The site on thiamine diphosphokinase considered here poses a mixed chemical problem. It consists largely of loops, in which nonpolar side chains lie among charged ones, so a binder must cover greasy surface without stranding polar groups away from water. A 91-residue helical minibinder is mutated against this site, with each round compared to the working design, the best one so far. All structures and binding effects come from computation, not experiment.

Target sequence: MGIEKELTCYIFAGAPMEFLPLVSPEPGDLILCADGGYRYAKVLGLKPDYLVGDFDTLPEREIPQDCQIRRHPIQKDDTDTMLAVKLGLSLGFRRFVLYGAIGGRLDHTIANVQTLLFLYARGAEGVLIGERNEAMLHPPGRRVYPARPDSYFSVFALTTACKGVCLEGVEYPLQDAELTADFPLGVSNHITGEQAAVTLAEGMILLVFSRDRHQSGGRA

Starting binder sequence: SDEEELERLARELREAYARLSSAVKREFDGALREVLALQQALESGRLTPEEVVERSRRALDEAGASTGDESREFREVYVAAVEKQIARYTR

Structure prediction before any mutation:
């Protein structure tokens, strides 16, 4: 019995990203661009399968000729990112990676966190990636997360309470703790070894990896 | 030559990476993370552009020490892409 490869929907959104990681989609993966995100896919030499948005900011000559375009009128109900996620879901994708999804306007970043919850409610999962930040949900259960040496590791309660929280392999461990939405107990931790383990019995956690932007970035 | 050259290098980099075996790709996981972090360190002012390029080359060469010629094209294209991204950023 083999493990089937799960296809990924890559979404490029418009939040600022100056330096982009290597992105190497596998055959069958989907590439979507929302509004201002096409510039990132272009710089990465990626050919989008769909462009989603009203395209007021993208010159017509820059639109790929063999890309499917989902134009829409000025929308009031969904963000461009939500439209892209809905398209990916409709095409059968359940794993999402969203670049350009953290930073810039705070309201867009908060809405993108809500989009992660939207995905979870529909049996899917997503990761938000910004310039120096990566965010994802941690539902009830235990998962391990590889270390990122120059990053803070933070856990936030997205529900009123998160019960049975254990953090292992970090500088400030937690043992059967309760996190609440109104108090940032689990912020600015560090993974001390190769990985951290996060356990949650009840609730929903937002996990955030963040790199420091100012001159103290090189920790010894 | 700005955006167009970076776009070309990005495609070449992706193609060179795709030609590597899964075992070779895994040897580069740490180096790829380090190279991105080095580029992002430019904003802090603690590294010069030249230092970022030099340390990126070193990280890639160390990760590729056991693969020799198999990874050489990938490593060379990656350094070229780093140089172009830095030039675009510091322009």
């Amino acid at each position: 019995m083999g493990i089937e490869k799960e296809l990924t929907c890559y979404i490029f959104a418009g939040a600022p990203m100056e330096f982009l990681p290597l992105v190497s989609p596998e055959p069958g993966d989907l590439i979507l661009c929302a509004d201002g995100g096409y510039r990132y896919a272009k710089v990465l030499g990626l050919k989008p399968d769909y462009l989603v948005g009203d395209f007021d900011t993208l010159p017509e000559r820059e639109i790929p000729q063999d890309c499917q375009i989902r134009r829409h009128p000025i929308q009031k109900d969904d963000t461009d990112t939500m439209l892209a996620v809905k398209l990916g879901l409709s095409l059968g994708f359940r794993r999402f990676v969203l670049y350009g999804a953290i930073g810039g306007r705070l309201d867009h970043t908060i809405a993108n966190v809500q989009t992660l919850l939207f995905l979870y409610a529909r049996g899917a999962e997503g990761v938000l990636i910004g310039e120096r930040n990566e965010a994802m949900l941690h539902p009830p259960g235990r998962r391990v997360y590889p270390a990122r040496p120059d990053s803070y590791f933070s856990v936030f309660a997205l529900t009123t309470a998160c019960k049975g929280v254990c953090l292992e392999g970090v500088e400030y461990p937690l043992q059967d703790a309760e996190l609440t939405a109104d108090f940032p107990l689990g912020v600015s931790n560090h993974i001390t070894g190769e990985q951290a383990a996060v356990t949650l019995a009840e609730g929903m956690i937002l996990l955030v990896f963040s790199r420091d932007r100012h001159q103290s970035g090189g920790r010894a | 030559s700005d955006e167009e050259e970076l776009e070309r290098l990005a495609r070449e980099l992706r193609e060179a990476y795709a030609r590597l075996s899964s075992a070779v790709k895994r040897e580069f996981d740490g180096a790829l993370r380090e190279v991105l972090a080095l580029q992002q360190a430019l904003e802090s002012g603690r590294l010069t552009p030249e230092e970022v390029v030099e340390r990126s080359r070193r990280a890639l060469d160390e990760a590729g020490a056991s693969t020799g010629d198999e990874s050489r094209e990938f490593r060379e294209v990656y350094v070229a892409a780093v140089e172009k991204q830095i030039a675009r950023y510091t322009r």

## Round 1: Leu36Met

Binder Leu36, in helix 2, rests against target Phe19 and Pro21. Placed in the starting design, Leu36Met shifts predicted binding very unfavorably and is dropped. No reliable binding mode emerges, perhaps because flexible methionine fits these two rings less snugly than branched leucine.

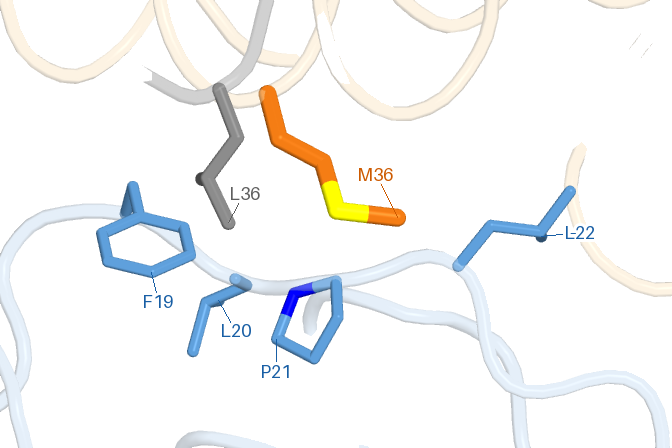
Leu36Met with target Phe19, Leu20, Pro21 and Leu22; close-ups show the old side chain in gray, the new in orange and target residues in blue. Only one of the repeated predictions is pictured each time, with dashes for its possible hydrogen bonds; the text goes by what most predictions agree on, which may be fewer bonds.

## Round 2: Gln85Asn

Gln85, in binder helix 4, also touches target Phe19. Against the working design, Gln85Asn is predicted to give a much poorer binder and is rejected. Its placement is uncertain, but the amide survives on a shorter side chain, which suggests that reach matters.

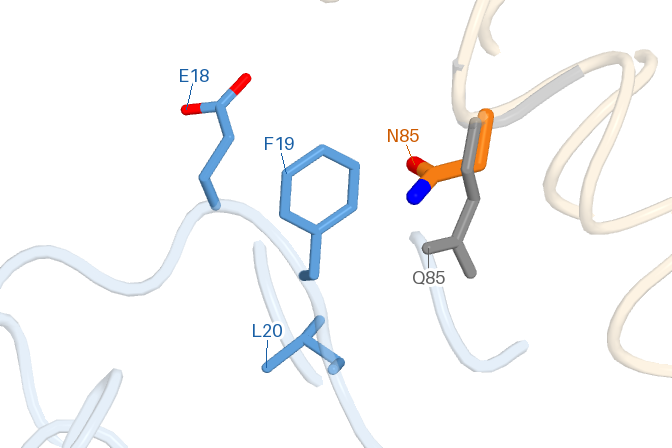
Gln85Asn, overlaid on the earlier pose, with target Glu18, Phe19 and Leu20.

## Round 3: Arg14Gln

Binder Arg14, in helix 1, lies against target Ser24 and Leu46 and hydrogen-bonds to the backbone of target Gly45. In the model, the Arg14Gln variant looks far worse than the working design and is set aside. It docks ambiguously; shorter, neutral glutamine may be unable to reproduce arginine's hold on the backbone.

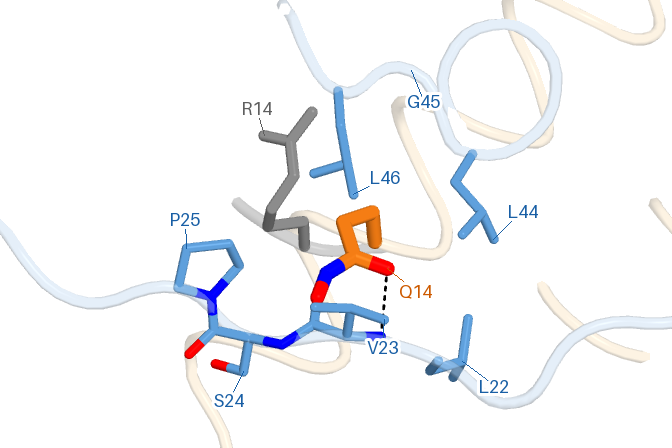
Arg14Gln with target residues including Ser24, Gly45 and Leu46.

## Round 4: Leu13Glu

Leu13, in binder helix 1, makes a nonpolar contact with target Leu22. With Leu13Glu included, the binder is expected to underperform the working design badly, so leucine stays. The complex is poorly defined, plausibly because placing a carboxylate against leucine strips away water without compensation.

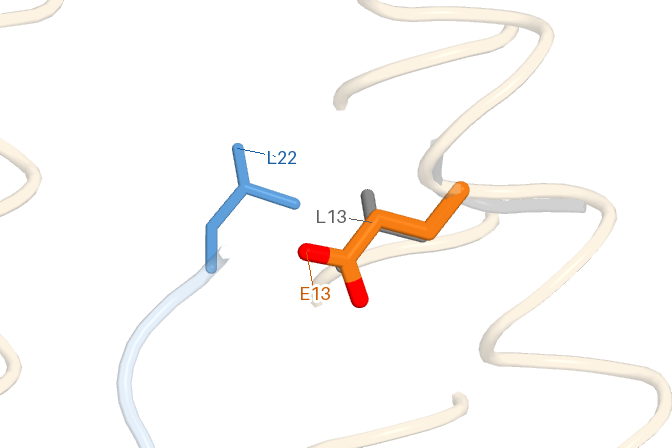
Leu13Glu, overlaid on the earlier pose, with target Leu22.

## Round 5: Glu43Asp

Binder Glu43, in helix 2, forms salt bridges with target Arg132 and Arg213 and leans on the latter. With Glu43Asp, the binder is predicted to grip the target better, and the mutation joins the working design.

Aspartate keeps both bridges, despite approaching the like charge of target Glu131. Elsewhere, binder Arg33 gains a salt bridge to target Glu134 and binder Gln85 a hydrogen bond to the target Leu20 backbone, while binder Glu7 leaves target Lys42. The shorter acid may let neighboring parts of the interface seat better.

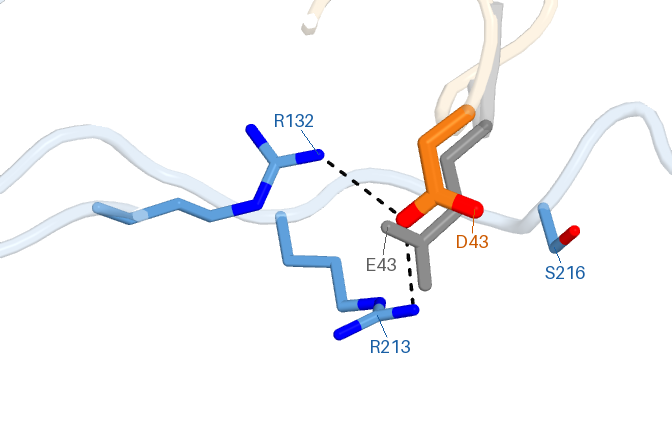
Glu43Asp with target Arg132, Arg213 and Ser216.

## Round 6: Arg33Asp

Binder Arg33, in helix 2, pairs with target Glu134 and touches target Pro149 and the like-charged Arg148. When Arg33Asp is applied, modelled binding weakens sharply, so arginine is retained. No clear docking results. Any relief of repulsion from Arg148 is probably outweighed by lost packing and an acid facing Glu134.

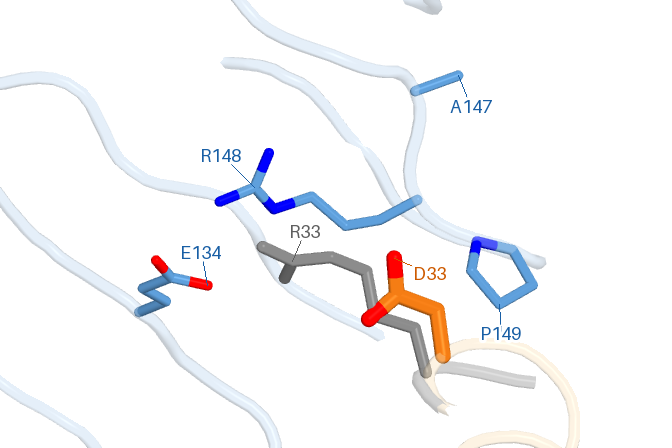
Arg33Asp, overlaid on the earlier pose, with target Glu134, Arg148 and Pro149.

## Round 7: Tyr89Arg

Tyr89, in binder helix 4, sits against target Phe19. Placed in the working design, Tyr89Arg shifts computed binding very unfavorably and is discarded. The new contacts cannot be assigned, but charged arginine is likely a poor substitute for an aromatic ring beside phenylalanine.

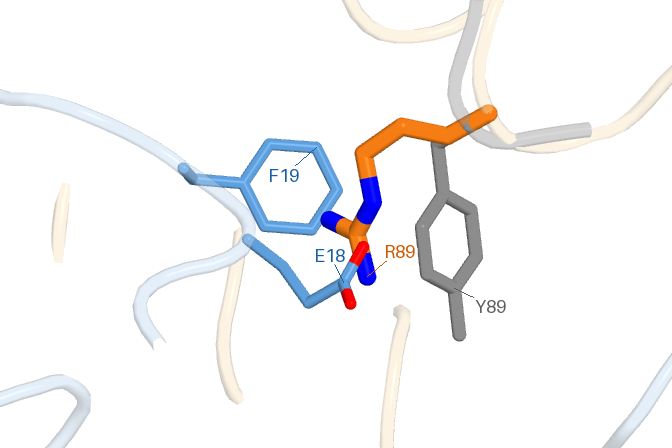
Tyr89Arg, overlaid on the earlier pose, with target Glu18 and Phe19.

## Round 8: Lys25Arg

Binder Lys25, in helix 2, forms a salt bridge with target Glu26. Against the working design, Lys25Arg is predicted to leave a far poorer binder and is not kept. The bound arrangement becomes doubtful even though the charge is preserved, a result the contacts do not explain.

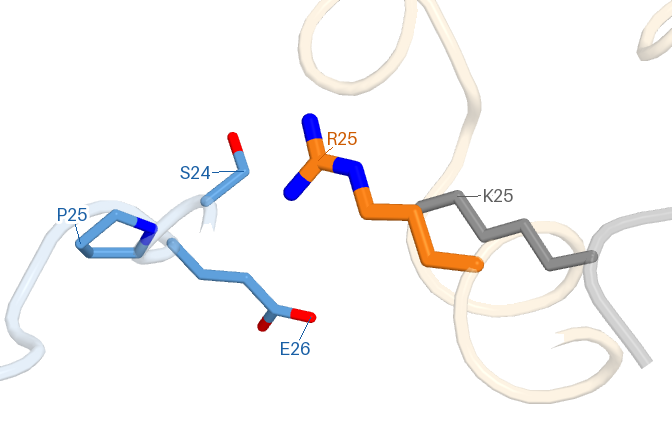
Lys25Arg with target Ser24, Pro25 and Glu26.

## Round 9: Glu34Phe

Glu34, in binder helix 2, only grazes target Pro149. The modelled Glu34Phe variant looks much worse than the working design and is abandoned. It finds no dependable position on the target. So slight a contact hardly explains this, although a bulky ring might crowd the interface edge.

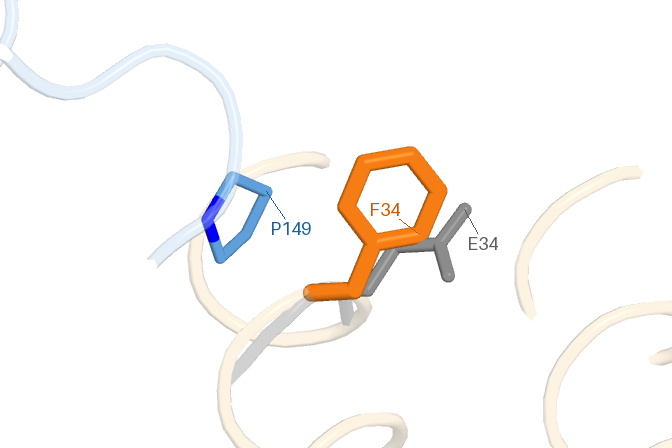
Glu34Phe, overlaid on the earlier pose, with target Pro149.

## Round 10: Arg14Ser

Binder Arg14 now hydrogen-bonds to the backbones of target Leu44 and Gly45, while still touching target Ser24 and Leu46. Carrying Arg14Ser, the binder is expected to fall far behind the working design, so arginine remains. Docking is again unresolved. Both glutamine and serine lack arginine's length and charged hydrogen-bond donors, suggesting that polarity alone is insufficient.

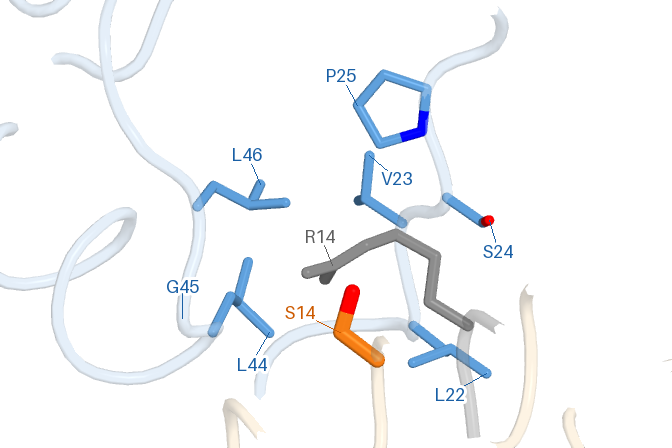
Arg14Ser with target residues including Ser24, Leu44, Gly45 and Leu46.

## Round 11: Glu7Asp

Glu7, in binder helix 1, lies over target Gly45. With Glu7Asp, the predicted grip is much worse, and the mutation is dropped. The binder's orientation is unclear. Aspartate may be too short for this contact, and it generally stabilizes helices less well than glutamate.

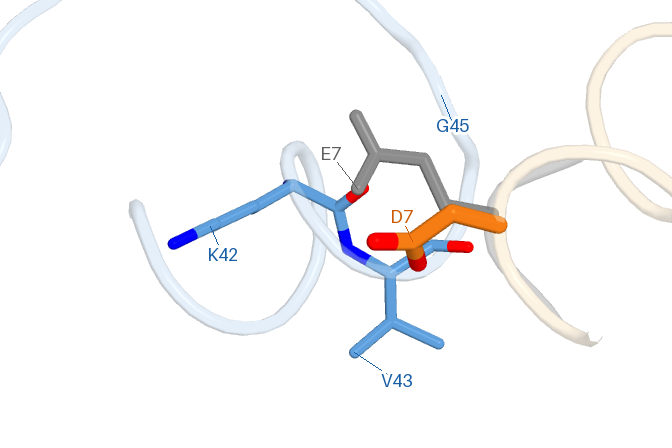
Glu7Asp, overlaid on the earlier pose, with target Lys42, Val43 and Gly45.

## Round 12: Glu27Arg

Binder Glu27, in helix 2, has no persistent contact with the target. When Glu27Arg is applied, binding is expected to strengthen, and the mutation is carried forward with Glu43Asp.

Arginine has no lasting target partner either, but the binder moves. Its Lys25 now presses on target Glu26, its Leu38 meets target Pro149, and its Gln40 hydrogen-bonds to the target Gly130 backbone. Binder Leu6, Tyr17 and Arg33 lose their packing against target Val43, Leu22 and Arg148, respectively. The benefit appears indirect, and the contacts do not reveal its cause.

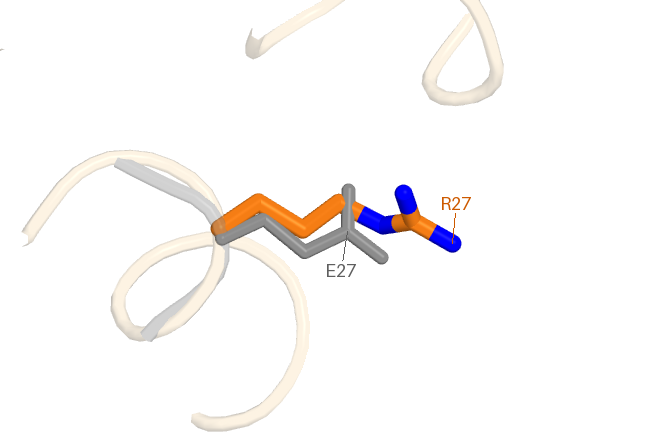
Glu27Arg, with the old binder overlaid on the new pose and no target residue near enough to draw.

## Round 13: Gln39Glu

Gln39, in binder helix 2, flanks target Phe19. Introduced into the working design, Gln39Glu shifts predicted binding very unfavorably and is rejected. No trustworthy complex results. Since the shape barely changes, the likely cost is a negative charge beside the nonpolar ring.

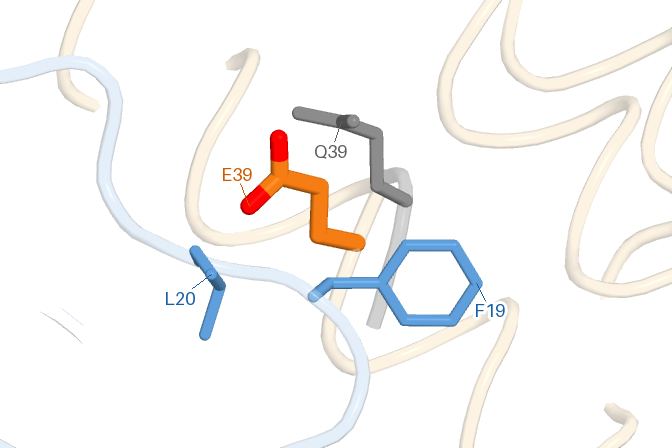
Gln39Glu, overlaid on the earlier pose, with target Phe19 and Leu20.

## Round 14: Gln40His

Binder Gln40, in helix 2, touches target Phe19 and hydrogen-bonds to target Arg211 and the target Gly130 backbone. Against the working design, Gln40His is predicted to give a much poorer binder, so glutamine stays.

Histidine keeps the Phe19 and Arg211 contacts, and both touches target Glu131 and bonds to its backbone. However, binder Leu38 loses target Pro149, and binder Ser44 and Arg46 lose a hydrogen bond and packing, respectively, with target Asp150. The rigid ring may be accommodated locally at its neighbors' expense.

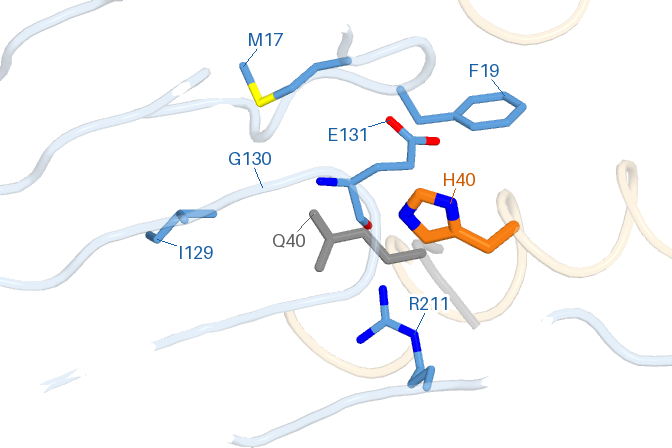
Gln40His with target residues including Phe19, Gly130, Glu131 and Arg211.

## Round 15: Glu3His

Glu3, near the start of binder helix 1, contacts target Val43. By computation, the Glu3His variant looks far worse than the working design and is set aside. Its docking is indeterminate. The contact offers little explanation, though an acid near a helix's amino terminus often stabilizes that helix.

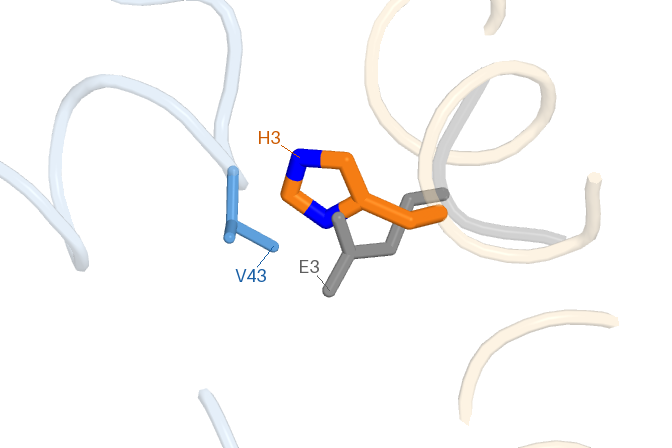
Glu3His with target Val43.

## Round 16: Gln85Ala

Binder Gln85 now lies against target Phe19 and Leu20 and hydrogen-bonds to the latter's backbone. With Gln85Ala included, the binder is expected to trail the working design by a wide margin, so glutamine is kept. No settled binding mode appears. Alanine's side chain cannot form that bond and, like asparagine, probably falls short of the loop.

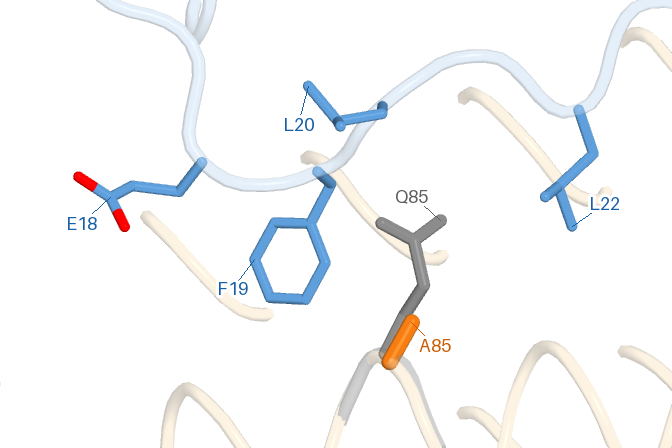
Gln85Ala, overlaid on the earlier pose, with target Glu18, Phe19, Leu20 and Leu22.

## Round 17: Ala10Phe

Ala10, in binder helix 1, presents its methyl group to target Leu44. With Ala10Phe, the binder is predicted to grip the target far better, and the mutation is adopted.

The ring spans target Leu20, Val43 and Leu44, probably filling nonpolar space that alanine leaves open. The binder shifts: its Leu6 and Tyr17 regain target Val43 and Leu22, respectively, and its Glu7 forms a backbone-to-backbone hydrogen bond with target Val43. The contacts gained in round 12 disappear.

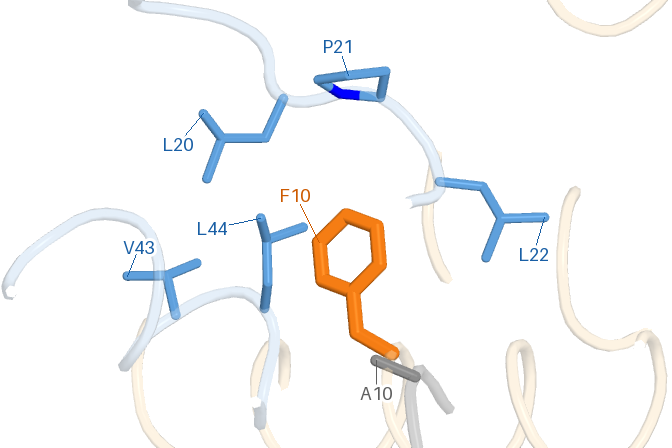
Ala10Phe with target Leu20, Pro21, Leu22, Val43 and Leu44.

## The resulting design

The best design overall is Ala10Phe+Glu27Arg+Glu43Asp, which has a confidently modelled interface and is predicted to bind far better than the start.

Final binder sequence: SDEEELERLFRELREAYARLSSAVKRRFDGALREVLALQQALDSGRLTPEEVVERSRRALDEAGASTGDESREFREVYVAAVEKQIARYTR

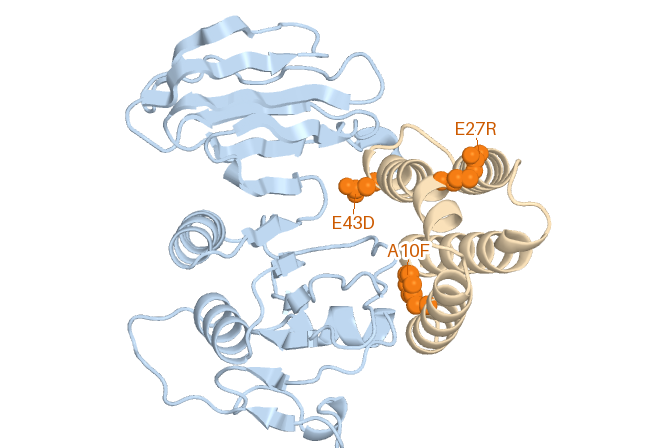
The whole final complex, with the target pale blue, the binder pale orange and the side chains that differ from the start as orange spheres.

The predictions favor a binder that covers the target's nonpolar side chains closely. In helix 1, this means a large hydrophobic residue such as phenylalanine at position 10, facing target Leu20, Val43 and Leu44, and leucine at 13, facing target Leu22. Around target Phe19, they favor uncharged binder residues of particular shape: Leu36, Gln39, Gln40, Gln85 and Tyr89.

The favored polar contacts depend on length as well as charge. Binder Arg14 and Gln85 reach the target backbone, binder Arg33 pairs with target Glu134, and a short acid at binder position 43 engages target Arg132 and Arg213. Arginine is preferred to glutamate at binder position 27, apparently indirectly.

The predictions argue against adding charge beside target Phe19 or Leu22, shortening binder residues 7, 14 or 85, putting an acid at 33, or placing a bulky ring at 34. They also disfavor histidine at 3 or 40 and even the mild exchanges Leu36Met and Lys25Arg, so chemical similarity alone is a weak guide at this site.